# Mutating a nanobody against ribosomal protein uS11

The target was small ribosomal subunit protein uS11 from *Rhodopirellula baltica*.

Target sequence: MAKTNKKKRIRRNVSNGVAHVHATFNNTTVTITDAKGDTLCWASAGTSGFKGSRKSTPFAGQCAAQQAAEKATKFGMRDVEVRVKGPGSGRESAITALQAAGLNVKLIEEVTPIPHNGCRPRKKRRV

Starting nanobody, numbered sequentially along the chain: EVQLVESGGRLVRTGGSLRLSCAASGDIDSILAMGWFRQAPGKEREVVAEILWKFGFTWHADFVKGRFTISRDNAKNTVYLQMNSLKPEDTAVYYCAAADKDDDDLEYTHWGQGTQVTVSS

Predicted starting complex, target first:
């Protein structure tokens, strides 16, 4: 049987996921994953290049979040945990836009970067 | 394809008010955002205000903050620019523009023909 098999993963209904918000000075990226961390969809938005304006990070965050959420609802997504990273002011605006798109935000977690070369692993000793 | 038709530009006195309209038709489901731009003679086109099409989040340029307000009527597929406290410096051709959902950045690829706003002393 040479029938094409659709990848079950693409057509699966994924009702719970994680929204990863990375807000930099000039860009905001929103990535939607399942609970295992596999990427389902993403979107990003930057500042405008038109004269007289550099769009604020809040508006860029809303744009990226709206696009990502619309893609995620095609998987049937309803609930998300939000992981927020980066110094941009678009973080709160992106969360608001995810909620406006109909996703239930169950948890918001700020992700702390692990310091390079300064991180000492915690050791356990037995007596 | 998206088609945009502006209206409402006219002569007004300094301190006056004016509302511009932009009716969208065609493939409106492809629209991510709409914006108002303006261009005075001999100057570069500049963004005035933007609105995310579906949920109505807005942004306004600093030079119009508190005076101009962008809005959308969901039922009419129409975007407005309410302009208050108009100054002679606001004299320009005002353009409506739309950005598609397929762009990762807000790139305005659909433009109206423009409507003239003239503010006199």
């Amino acid at each position: 049987m040479a029938k094409t098999n659709k990848k079950k993963r693409i057509r699966r209904n994924v009702s719970n996921g994680v929204a990863h918000v990375h807000a930099t000075f000039n860009n905001t990226t929103v990535t939607i994953t399942d609970a295992k961390g596999d990427t389902l969809c993403w979107a990003s938005a930057g500042t405008s290049g038109f004269k007289g304006s550099r769009k604020s990070t809040p508006f860029a965050g809303q744009c990226a979040a709206q696009q990502a959420a619309e893609k995620a609802t095609k998987f049937g997504m309803r609930d998300v945990e939000v992981r927020v990273k980066g110094p941009g002011s678009g973080r709160e605006s992106a969360i608001t836009a995810l909620q406006a798109a109909g996703l239930n935000v169950k948890l918001i977690e700020e992700v702390t970067p692990i310091p390079h070369n300064g991180c000492r692993p915690r050791k356990k000793r037995r007596v | 394809e998206v088609q945009l038709v502006e209206s409402g530009g006219r002569l007004v006195r300094t301190g006056g008010s004016l509302r511009l309209s932009c009716a969208a038709s065609g493939d409106i489901d492809s629209i991510l955002a709409m914006g108002w731009f303006r261009q005075a003679p001999g100057k570069e086109r500049e963004v005035v205000a933007e609105i995310l099409w579906k949920f109505g989040f807005t942004w306004h340029a600093d030079f119009v903050k508190g005076r101009f307000t962008i809005s959308r009527d969901n039922a009419k597929n129409t975007v407005y620019l309410q302009m208050n406290s108009l100054k002679p410096e606001d004299t320009a051709v005002y353009y409506c523009a739309a950005a598609d959902k397929d762009d990762d950045d807000l790139e305005y690829t659909h433009w109206g023909q423009g409507t003239q706003v003239t503010v006199s002393s």

All structures and binding effects here are model predictions, and experiments might show something different.

## Design 1: Positions 59 and 101

When we introduced W to L at position 59 and K to T at position 101, we saw far looser predicted binding. In the starting binder, W59 in CDR2 lay against the target's S53, K55 and F59. K101 in CDR3 formed a salt bridge with target E70 and a backbone hydrogen bond to target Q67. The mutant had no reliable pose. Losing the broad aromatic ring may have hurt, but the two effects could not be separated.

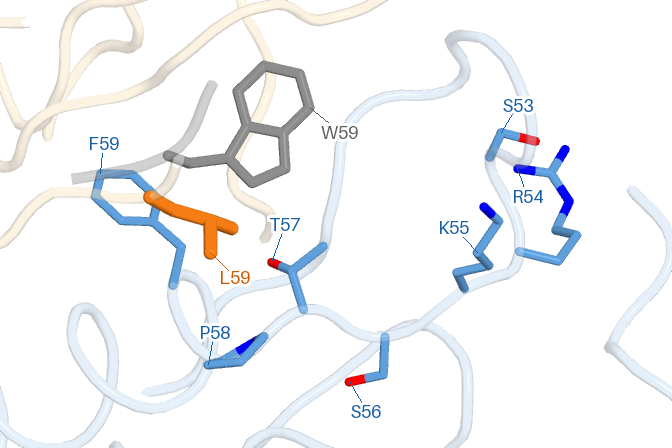
W to L at position 59, with the old side chain in gray, the new one in orange and target residues, including S53, K55 and F59, in blue. In every panel, a dashed line is a polar contact in that particular model; the text counts only contacts that most of the models share.

## Design 2: Positions 34 and 102

With M to V at position 34 and D to Y at position 102 swapped in, the nanobody ended up a much weaker predicted binder than the starting design. Neither M34 in CDR1 nor D102 in CDR3 had touched the target consistently, and the mutant could not be placed with confidence, so the contacts did not explain the loss.

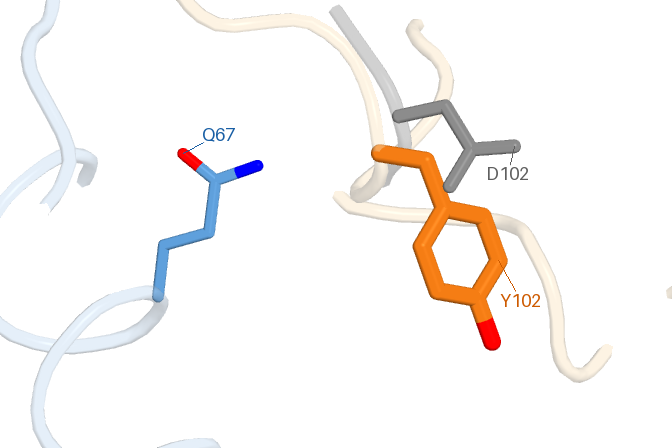
D to Y at position 102, shown with target Q67.

## Design 3: Position 32

Mutated from L to A at position 32, the starting binder was predicted to bind less strongly. Its L32, in CDR1, had rested against Q67 on a target helix. The alanine version found no dependable pose, perhaps because a lone methyl group could not cover the surface that leucine had reached.

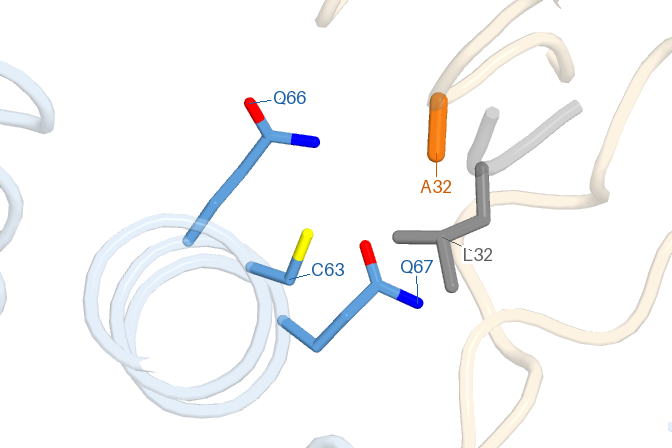
L to A at position 32, shown with target C63, Q66 and Q67.

## Design 4: Positions 59 and 101

Incorporating W to H at position 59 and K to M at position 101 reduced predicted affinity, so the starting design remained the current lead. Histidine offered a smaller, more polar ring where tryptophan had met target S53, K55 and F59, and methionine had no charge to pair with target E70. Either could have mattered, and the mutant's placement was too uncertain to read.

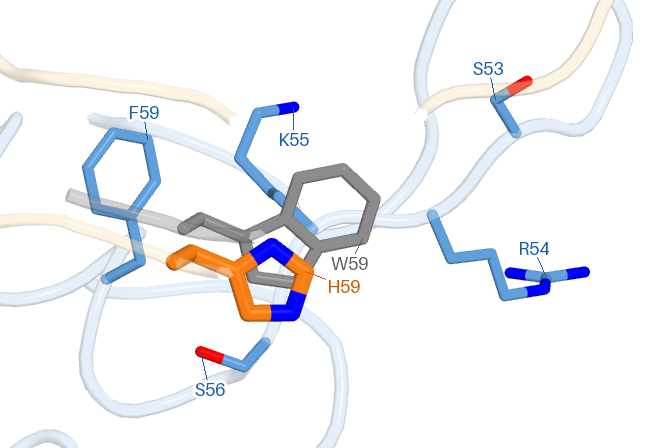
W to H at position 59, shown with target S53, K55 and F59.

## Design 5: Positions 33, 55 and 101

The mutations were A to I at position 33, F to I at position 55 and K to I at position 101. The predicted verdict was more stable binding, and this design became the current lead.

In CDR1, I33 reached target C63, whereas alanine had made no lasting contact. In CDR2, F55 had lain against target Q66, A100 and A101, while I55 met Q66, A97 and A100, an alanine-rich helical patch that plausibly suited a compact hydrophobic side chain. The binder's I101 kept the backbone hydrogen bond to target Q67 and leaned on target E70 in place of the salt bridge.

The whole pose also shifted. Binder E50 gained a salt bridge to target R54, framework residues F37 and V47 left the target's loop residue F50, and V47 also left target S53. No single mutation could take the credit.

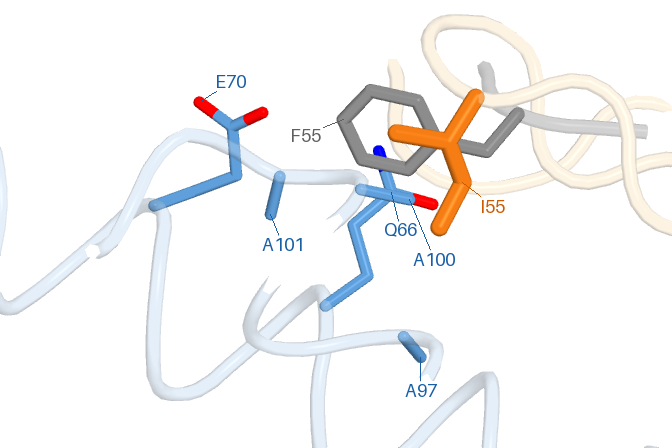
F to I at position 55, shown with target Q66, A97, A100 and A101.

## Design 6: Positions 50, 100 and 107

In the modelled complex, the design with E to W at position 50, D to H at position 100 and E to Y at position 107 bound far less favorably than the current lead. E50 in CDR2 had paired with target R54 and touched target F59, while D100 and E107 in CDR3 had only grazed target Q67 and S48, respectively. No convincing pose emerged. Trading a salt bridge for a bulky ring was a plausible cause, though three acidic side chains went at once.

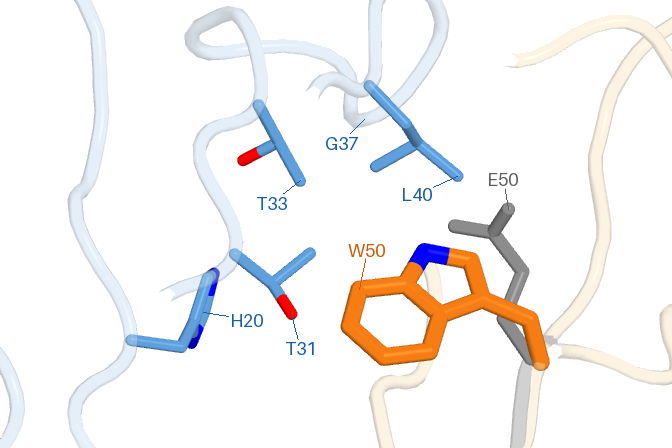
E to W at position 50, with the old binder laid onto the new pose and target H20, T31, T33, G37 and L40 drawn.

## Design 7: Positions 53 and 106

When we introduced W to R at position 53 and L to G at position 106, we saw tighter predicted binding, and both mutations joined the current lead. W53 in CDR2 had lacked a steady partner, but the positively charged arginine formed a salt bridge with target E70. In CDR3, L106 had touched target F50 and Q67 and made a backbone hydrogen bond to target S48. Glycine instead bonded backbone to backbone with target T47, perhaps helped by its flexibility.

Elsewhere, binder L32 gained contact with target C63 and a backbone hydrogen bond to target Q66, which binder K54 now touched too. In exchange, the binder's I33, F57 and D103 lost their links to target C63, A100 and Q67, respectively. Either mutation, or both, could have driven the gain.

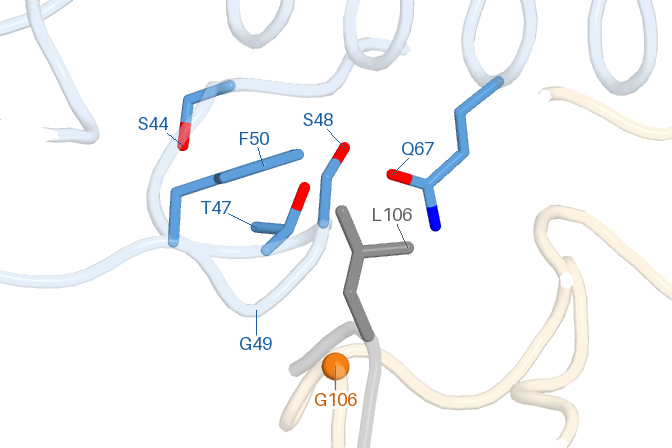
L to G at position 106, shown with target T47, S48, F50 and Q67.

## Design 8: Positions 52, 57 and 59

With L to S at position 52, F to W at position 57 and W to L at position 59 swapped in, the nanobody ended up a far weaker predicted binder than the current lead. All three sat in CDR2, where L52 had contacted target F59, Q62 and C63, F57 had met target Q62 and A97, and W59 had covered target R54 and F59. The mutant had no trustworthy pose, possibly because this hydrophobic cluster changed in both shape and polarity.

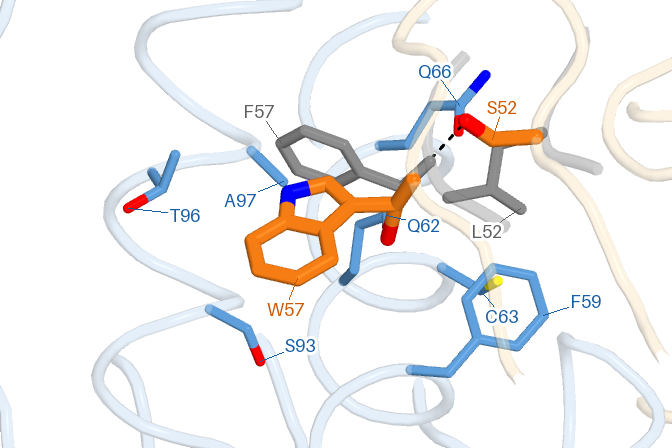
F to W at position 57 and L to S at position 52, shown with target F59, Q62, C63 and A97.

## Design 9: Positions 55, 58 and 101

Given I to V at position 55, T to D at position 58 and I to Y at position 101, the binder was predicted to bind much less strongly than the current lead. Its I55 had nestled against target Q66, A97, A100 and A101, its T58 had just brushed target F59, and its I101 had rested on target E70. Valine's shorter reach, aspartate's charge or tyrosine's bulk could each have interfered, and the pose was left unresolved.

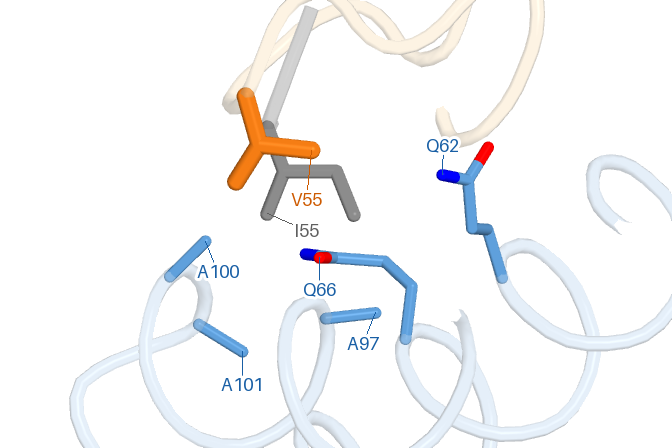
I to V at position 55, shown with target Q66, A97, A100 and A101.

## Design 10: Position 57

Incorporating F to I at position 57 slightly boosted predicted affinity, making this the current lead. The phenylalanine had touched target Q62 and A97, while isoleucine kept Q62 and exchanged A97 for target F59. The smaller, branched side chain may have fitted a little better beside that aromatic ring, which the binder's L52 and W59 already contacted.

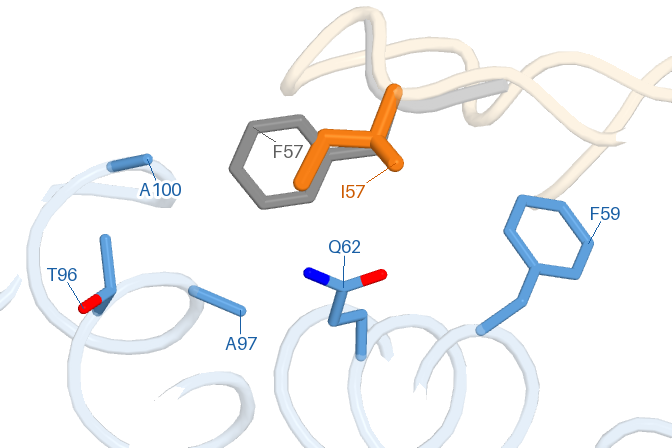
F to I at position 57, shown with target F59, Q62 and A97.

## Design 11: Positions 52 and 59

The mutations were L to N at position 52 and W to I at position 59. The predicted verdict was far less stable binding than in the current lead. Binder L52 had sat against target F59, Q62 and C63, and binder W59 against target R54 and F59. The mutant could not be positioned reliably. A polar amide and a smaller aliphatic group probably covered the target's phenylalanine poorly, though neither was tested alone.

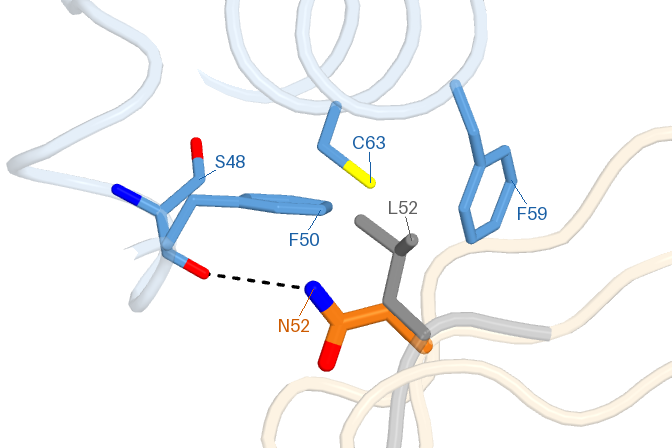
L to N at position 52, with the old binder laid onto the new pose and target S48, F50, F59 and C63 drawn.

## Design 12: Positions 55, 57 and 101

In the modelled complex, the design with I to F at position 55, I to F at position 57 and I to K at position 101 bound far less favorably than the current lead. The isoleucines had respectively contacted the target's Q66 and alanine patch, its F59 and Q62, and its Q67 and E70. Restoring the starting residues left no clear pose. The rings may have been too bulky for the shifted interface, and lysine may have added little with binder R53 already paired to target E70.

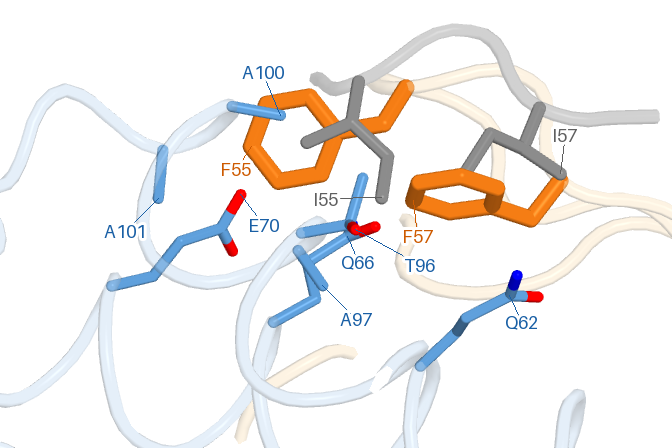
I to F at positions 55 and 57, shown with target Q62, Q66, A97, A100 and A101.

## Design 13: Position 55

When we introduced I to L at position 55, we saw looser predicted binding than in the current lead. Leucine still touched target Q66, A97, A100 and A101, but the backbone hydrogen bond to Q66 disappeared. Binder K54 also lost contact with target Q66 and E70, and binder L32 with target S48. Since the two side chains are isomers, isoleucine's branch close to the backbone may have helped position the loop.

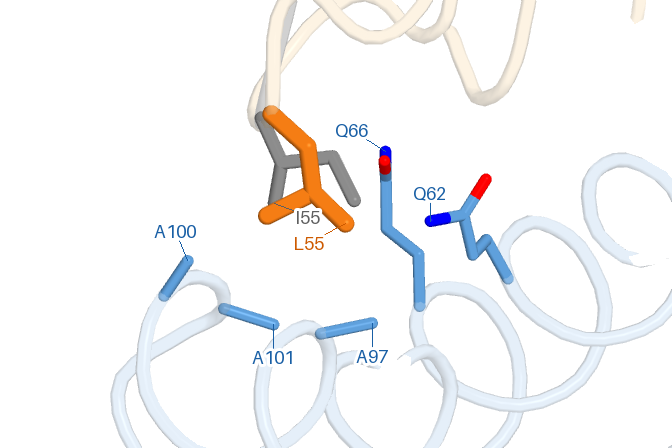
I to L at position 55, shown with target Q66, A97, A100 and A101.

## Design 14: Position 54

With K to R at position 54 swapped in, the nanobody ended up a weaker predicted binder than the current lead. At this CDR2 position, arginine kept lysine's contacts with target Q66, E70 and A101 and added a hydrogen bond to the backbone of that alanine. The contacts did not account for the decline.

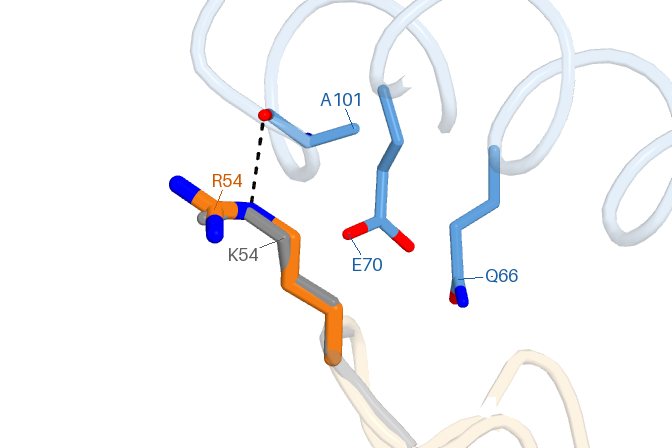
K to R at position 54, shown with target Q66, E70 and A101.

## The final design

Design 10 was the best overall, with far better predicted binding than the start and a moderately confident interface. It carried A to I at position 33, W to R at position 53, F to I at positions 55 and 57, K to I at position 101 and L to G at position 106.

Final sequence: EVQLVESGGRLVRTGGSLRLSCAASGDIDSILIMGWFRQAPGKEREVVAEILRKIGITWHADFVKGRFTISRDNAKNTVYLQMNSLKPEDTAVYYCAAADIDDDDGEYTHWGQGTQVTVSS

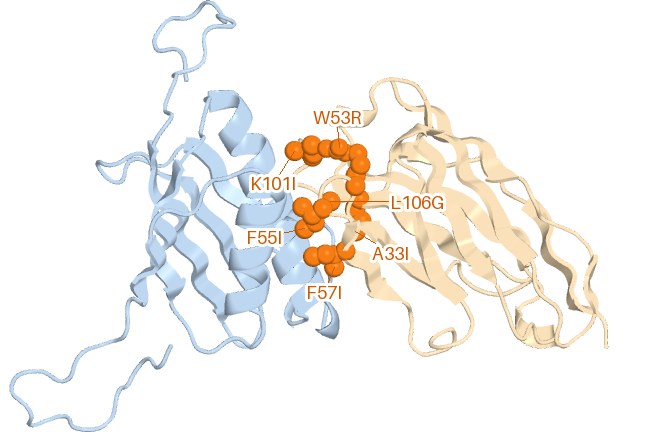
The final complex, with the target in pale blue, the binder in pale orange and side chains that differ from the start as orange spheres.

## What this target wants from a binder

The predictions favored hydrophobic side chains against the target's helical surface around F59, Q62 and C63, supplied by binder L32, I33, L52, I57 and W59. Single mutations supported leucine over alanine at position 32 and, slightly, isoleucine over phenylalanine at position 57. Against target Q66 and the alanine patch, they favored isoleucine at binder position 55, even over leucine.

Around that core, the favored model paired binder E50, R53, D102 and D104 with the oppositely charged target R54, E70, K74 and K71, respectively. Binder I101 and G106 added backbone hydrogen bonds to target Q67 and T47.

The predictions argued against arginine at binder position 54. They also disfavored every design that put a polar residue at binder position 52 or replaced its E50 or W59, although those mutations always came with others.